Target, a transposase IS200-like domain-containing protein from Gammaproteobacteria: MIRRSSPRPLYHITSRGDRREDSYRADGDRRMFLSLLADVCERFNWWGHAYCLMTNHYHLLMETPDGNLSKGMRHLNGVYTQRVNDVHSRCGHVFQGRYKAIIVQEEAYLKELARYIVLDPVRAQMVSQPEDWPWSSFRGTSHIGKIVYRT

Starting design, a 71-residue minibinder: EIKPKISIEEEGDNITIEIEFGDIEITARMSKKTAKEFIKILKEVGISKIKNPDQLIQFFLEIPKLIKKRQ

Backbone model:
Amino acid sequence: MIRRSSPRPLYHITSRGDRREDSYRADGDRRMFLSLLADVCERFNWWGHAYCLMTNHYHLLMETPDGNLSKGMRHLNGVYTQRVNDVHSRCGHVFQGRYKAIIVQEEAYLKELARYIVLDPVRAQMVSQPEDWPWSSFRGTSHIGKIVYRT
Amino acid sequence: EIKPKISIEEEGDNITIEIEFGDIEITARMSKKTAKEFIKILKEVGISKIKNPDQLIQFFLEIPKLIKKRQ
Repeated sequence: MIRRSSPRPLYHITSRGDRREDSYRADGDRRMFLSLLADVCERFNWWGHAYCLMTNHYHLLMETPDGNLSKGMRHLNGVYTQRVNDVHSRCGHVFQGRYKAIIVQEEAYLKELARYIVLDPVRAQMVSQPEDWPWSSFRGTSHIGKIVYRT
Repeated sequence: EIKPKISIEEEGDNITIEIEFGDIEITARMSKKTAKEFIKILKEVGISKIKNPDQLIQFFLEIPKLIKKRQ
């Protein structure tokens, strides 16, 4: 990994889906979201440090050197919503309202926060161990170009 | 027209600044000393002059640099 010369604009990003429906109705939906996330990272010069896709929300740990978090998130959420709605013949919102971005001010928190994110399925009692949830960065496997896993 | 909404919450010696703007809520936690400097910088720039969320994000990228210069 190449070290950056500027400060690290790093965010813990969360969103929540519509309470009436799951945000991901099939494994294909999660694969689509991750593919779009990779496209966003390429287009907007993002670095992904961790992620976890739950049933009705996501956690992302992203670095946005060019100050374009809002623009990239609009692309990600907007395109995903359009595609999922088209695939499932529905309309409306997939994710609830605003997404939250918490500024991560110290690199020392990066590892601990990444671990916290990938353990969410265990805390939510969806799986017993984090490696049993395929939709997080815990496994270290990614189909996402610029996303960099940290364990 | 979308305008930023700023909330400030004090918890012990720490300040949480939350800014809602369009589809994003940005949160930063800092010491009272750092928060005082952060608020001062926001007033100097004029929060009402921020047109979109990415301009607001640009502020969050620059403020740590300004605080470091004063140290």

The site centres on the target strand running from Tyr99 to Ile103. In the starting design, the binder's third strand and the loop before it pair with this segment through backbone hydrogen bonds from Asp23, Glu25 and Thr27, while binder Glu20 forms a salt bridge with target Arg98. The binder's second helix lies against target Pro7, Pro9, Ile103 and the helical stretch from Asn68 to Lys71. All structures and binding outcomes here are computed predictions, not experimental measurements.

## Variant 1: R29T

The binder receives the edit R29T, and predicted binding is essentially unchanged. Binder Arg29 and its threonine replacement both make a backbone hydrogen bond to target Gln105, which suggests that the long, charged side chain is dispensable. The starting design remains the running best.

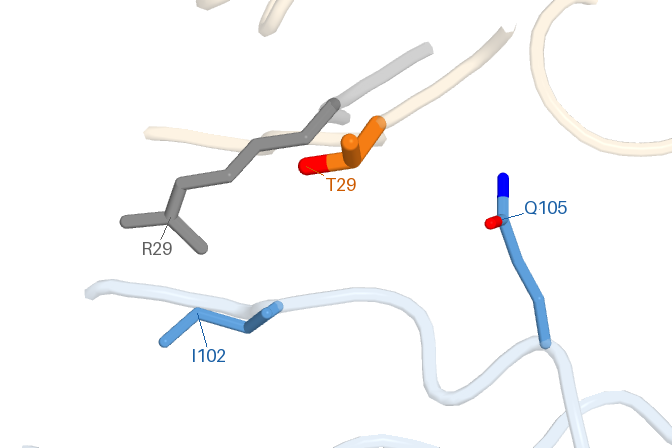
R29T near target Ile102 and Gln105, with the old side chain in gray, the new one in orange and target residues in blue. Only one of the repeated predictions is pictured each time, with dashes for its possible hydrogen bonds; the text follows the consensus of the predictions, so the two can differ.

## Variant 2: P64L

With P64L, predicted binding to the target gets much better. Pro64, in the binder's second helix, has no steady target contact, whereas leucine packs against target Ile103. Binder Ile26 also gains contacts with target Tyr11 and Ala101, and binder Glu25 with target Lys100, although binder Thr27 loses touch with target Ile102. Leucine probably extends the hydrophobic cluster around Ile103, and removing a proline may also make the helix more regular. This variant becomes the running best.

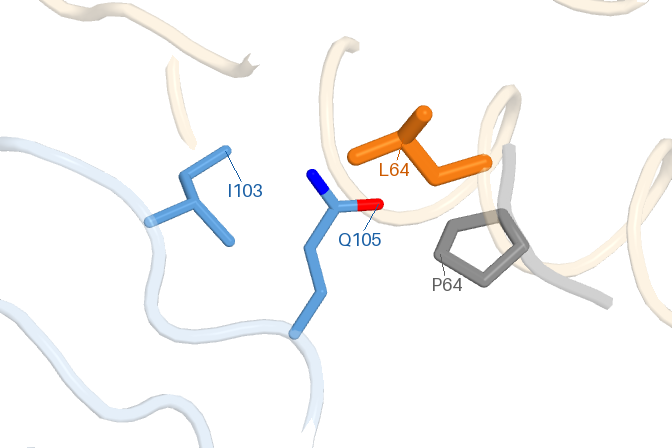
P64L with target Ile103 and Gln105, the old binder superposed on the new pose.

## Variant 3: R29K

Upon the edit R29K, the complex is predicted to form about as readily as with the running best. Lysine keeps the positive charge and the backbone hydrogen bond to target Gln105. Binder Lys68 gains a hydrogen bond to the backbone of the same residue, without evident benefit, and the edit is not kept.

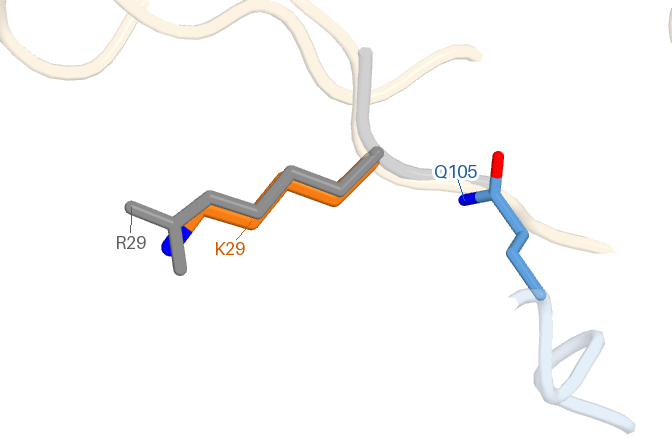
R29K beside target Gln105.

## Variant 4: K40D

K40D is introduced into the binder's first helix, with no appreciable change in modelled binding. Neither lysine nor aspartate makes lasting contact with the target, which probably explains why the charge reversal is tolerated. Lys40 is retained.

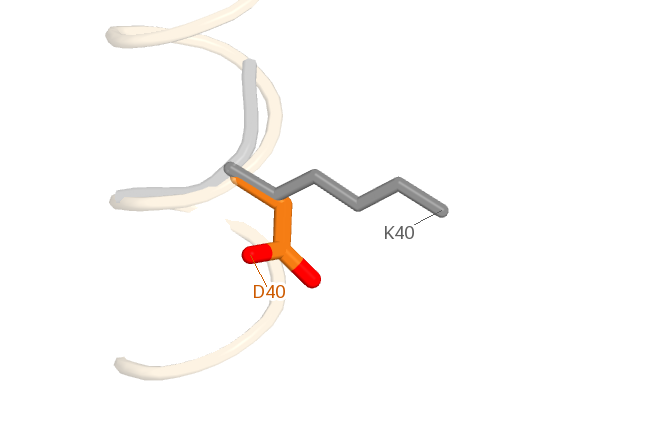
K40D, with no target residue near enough to be drawn.

## Variant 5: L64Y

In the case of L64Y, predicted binding gets worse. Binder Leu64 rests on target Ile103, but tyrosine lies against target Pro7 and Gln105 instead. Binder Ile26 loses its contacts with target Tyr11 and Ala101, while binder Thr27 regains target Ile102. The larger, more polar side chain appears to fit the hydrophobic cluster poorly, and the running best keeps leucine.

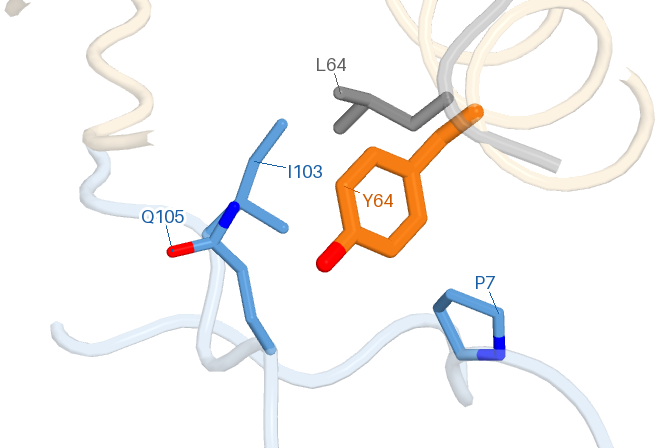
L64Y with target Pro7, Ile103 and Gln105.

## Variant 6: P53F

After P53F, the complex is expected to form far less readily. Pro53, in the binder's second helix, sits against target Ser70. The variant cannot be placed on the target with confidence, so its contacts offer no explanation. One possibility is that a bulky ring crowds the spot where neighbouring binder Asp54 hydrogen-bonds to the backbone of the target helix. The edit is discarded.

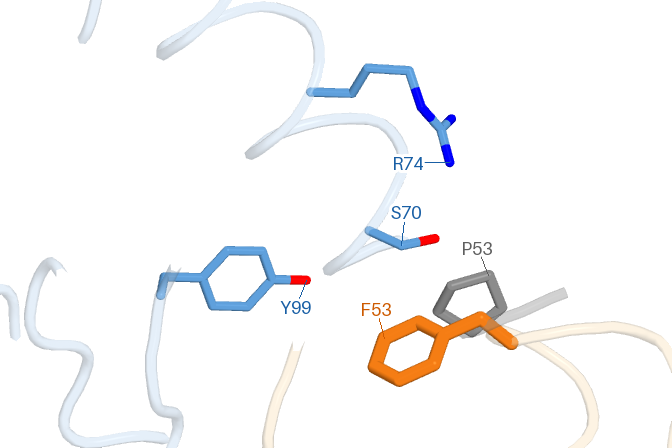
P53F with target Ser70, Arg74 and Tyr99.

## Variant 7: A28G

The edit A28G is made in the binder's third strand, and the predicted outcome is little or no change. Removing the methyl group costs a contact with target Ile103, while binder Thr27 picks up one with target Ile102. The two may offset each other, or both may be minor. Ala28 stays.

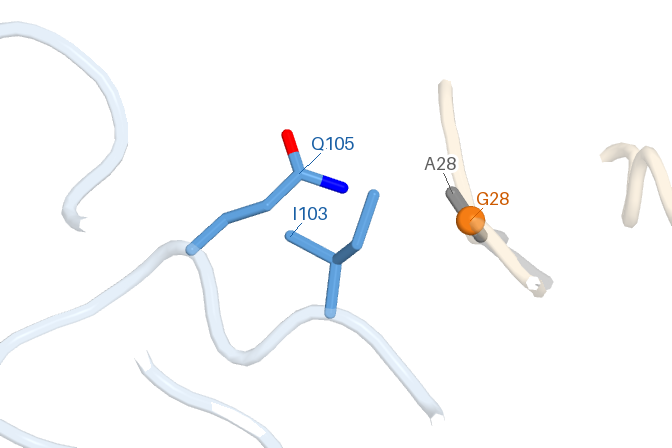
A28G near target Ile103 and Gln105.

## Variant 8: G22E

With G22E, computed binding gets better. Gly22, in the loop before the binder's third strand, offers only a backbone hydrogen bond to target Arg98. Glutamate preserves this bond and adds a salt bridge to target Arg74, against which binder Asp23 now also packs. The gain plausibly comes from matching an acidic loop to a basic patch. This variant, carrying P64L and G22E, becomes the running best.

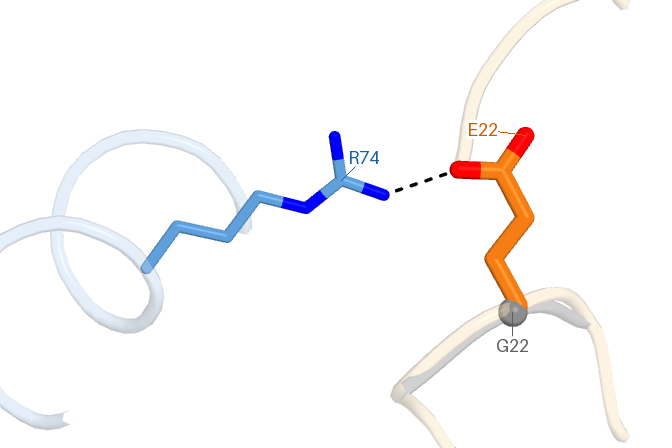
G22E beside target Arg74.

## Variant 9: E25D

Upon the edit E25D, the modelled complex forms about as readily as before. On the binder's third strand, aspartate reproduces both glutamate's packing against target Arg98 and Lys100 and its backbone pairing with target Tyr99 and Ala101. The length of the acidic side chain seems to matter little, and the edit is not carried forward.

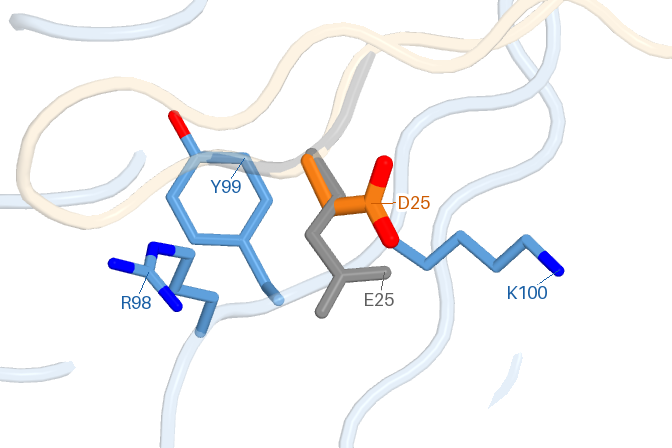
E25D with target Arg98, Tyr99 and Lys100.

## Variant 10: L61Q

The binder's second helix receives L61Q, and predicted binding is about the same. Leucine touches target Pro9 and Ile103. Glutamine keeps the Ile103 contact, gives up Pro9 and hydrogen-bonds to target Tyr11, so a polar interaction may be compensating for lost packing. The running best is unchanged.

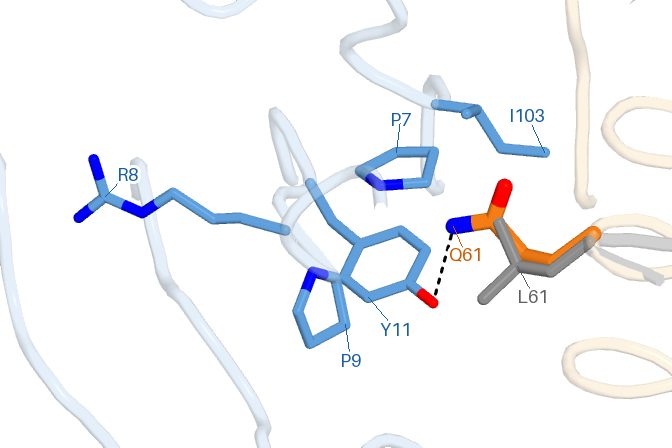
L61Q among target Pro7, Arg8, Pro9, Tyr11 and Ile103.

## Variant 11: I67V

As for I67V, computed binding stays roughly where it was. Neither isoleucine nor valine at this position in the binder's second helix engages the target consistently, so trimming the side chain presumably leaves the interface undisturbed. Ile67 is retained.

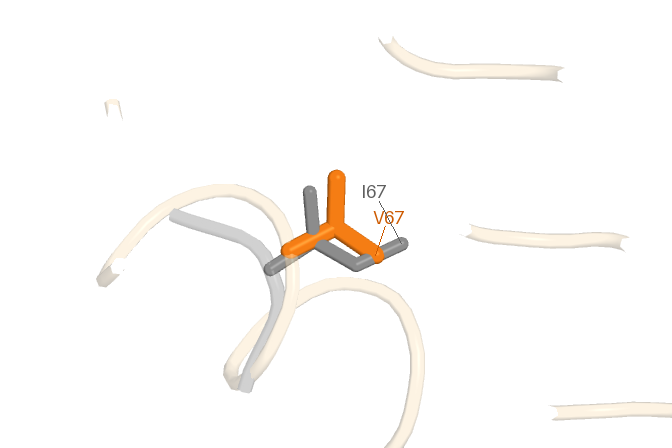
I67V, with no target residue within drawing range.

## Variant 12: D23L

Following D23L, the complex is predicted to form less readily. In the running best, binder loop residue Asp23 packs against target Arg74 and Tyr99 and forms a salt bridge with the arginine. Leucine loses these interactions, keeping only the backbone pairing with Tyr99. A nonpolar side chain appears to be a poor partner for this basic patch, and the edit is dropped.

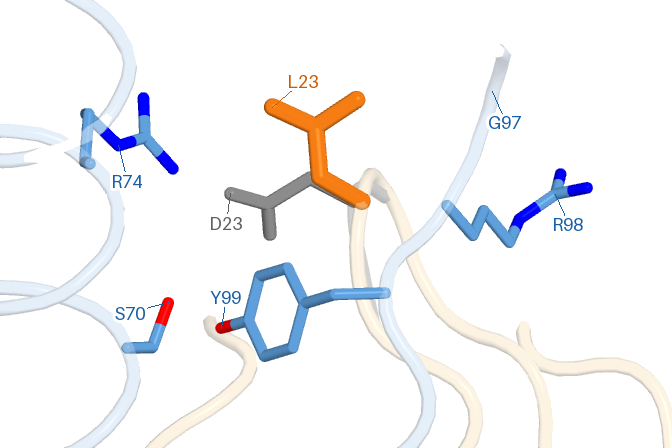
D23L with target Ser70, Arg74, Gly97, Arg98 and Tyr99.

## Variant 13: E25Y

E25Y is made in the binder's third strand, and the modelled outcome is no clear change in binding. Tyrosine keeps glutamate's backbone pairing and its packing against target Arg98 and Lys100, and also reaches target Arg16. Elsewhere, binder Thr27 contacts target Ile102, and binder Lys68 forms a salt bridge with target Glu106. The contacts do not explain why these additions bring no gain. Glu25 stays.

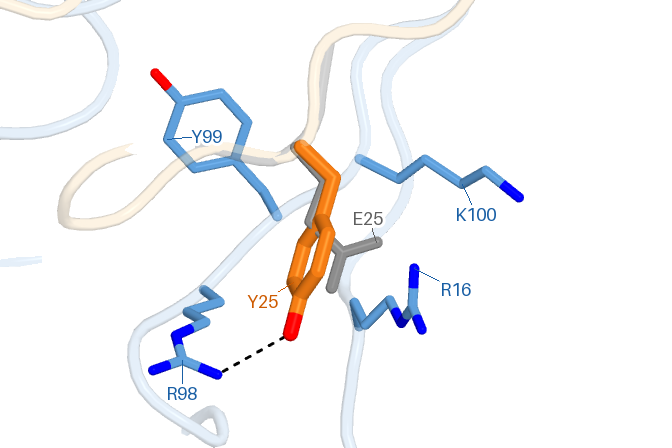
E25Y with target Arg16, Arg98, Tyr99 and Lys100.

## Variant 14: P53L

With P53L, predicted binding gets much worse. Leucine touches target Ser70 as proline does, but packing is lost between binder Asp23 and target Arg74, and between binder Thr27 and target Lys100. As with phenylalanine, the added bulk may displace the binder, or its helix may depend on proline's constrained backbone. The running best keeps Pro53.

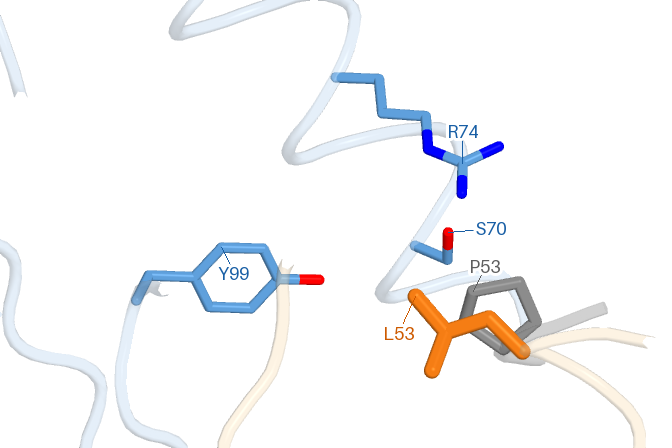
P53L with target Ser70, Arg74 and Tyr99.

## Variant 15: L61M

Upon the edit L61M, the complex is expected to form about as readily as before. Methionine in the binder's second helix keeps leucine's contact with target Ile103 but not that with target Pro9. Together with L61Q, this suggests that the Pro9 contact contributes little, even when no hydrogen bond replaces it. The edit is not adopted.

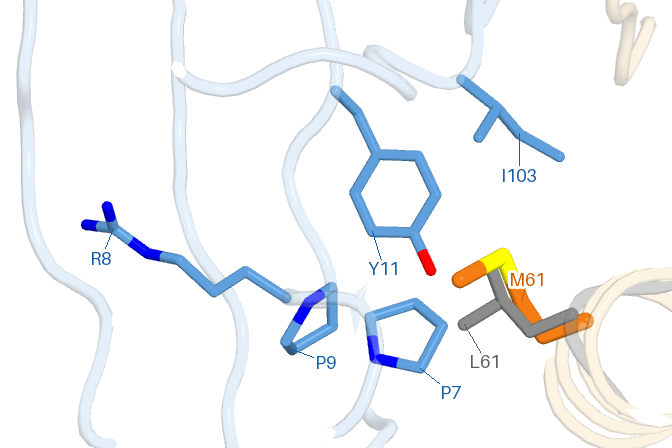
L61M among target Pro7, Arg8, Pro9, Tyr11 and Ile103.

## Variant 16: L64Y

L64Y is introduced, this time into a binder carrying G22E, and the predicted outcome is a decline in binding. Tyrosine packs against and hydrogen-bonds to target Gln105, but gives up leucine's contact with target Ile103, and binder Ile26 separates from target Ala101. As in variant 5, the new contacts apparently cannot replace the hydrophobic packing. Leu64 is retained.

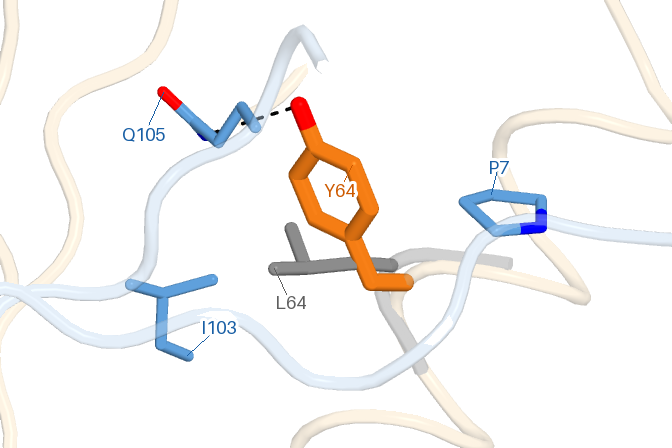
L64Y near target Pro7, Ile103 and Gln105.

## The final design and what the target favors

The best design overall carries P64L and G22E and is predicted to bind far better than the starting design, with a confidently modelled interface.

Final sequence: EIKPKISIEEEGDNITIEIEFEDIEITARMSKKTAKEFIKILKEVGISKIKNPDQLIQFFLEILKLIKKRQ

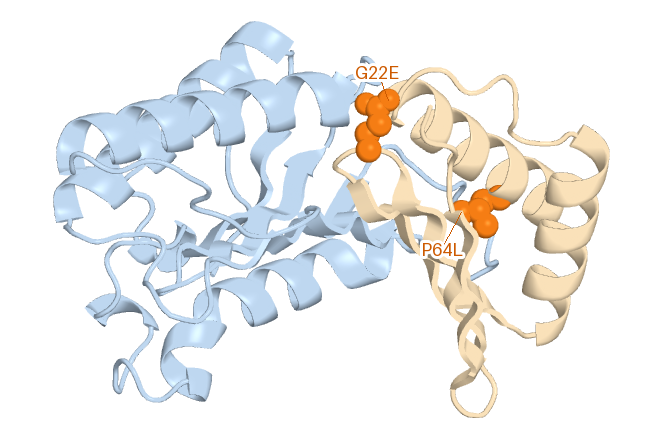
The whole final complex, with the target in pale blue, the binder in pale orange and the side chains changed by G22E and P64L as orange spheres.

The predictions favor a binder strand that pairs with the backbone of target Tyr99, Ala101 and Ile103, supported by hydrophobic side chains. Binder Ile24, Ile26, Ile57, Phe60, Leu61 and Leu64 together cover these residues and target Tyr11 and Leu69, although the first four were never varied. At binder position 64, an aliphatic side chain that reaches target Ile103 is preferred, with leucine outperforming both proline and tyrosine.

The predictions also favor acidic side chains at binder positions 22 and 23, facing target Arg74, alongside the untested salt bridge from binder Glu20 to target Arg98. Against target Ser70 they favor the compact binder Pro53, next to the Asp54 that hydrogen-bonds to the target helix.

Binder positions 25, 28, 29, 40, 61 and 67 tolerate the substitutions tried but gain nothing from them, even where contacts are added. The changes to avoid, according to the predictions, are a nonpolar replacement for binder Asp23, tyrosine at position 64 and, above all, a bulky hydrophobic residue in place of Pro53.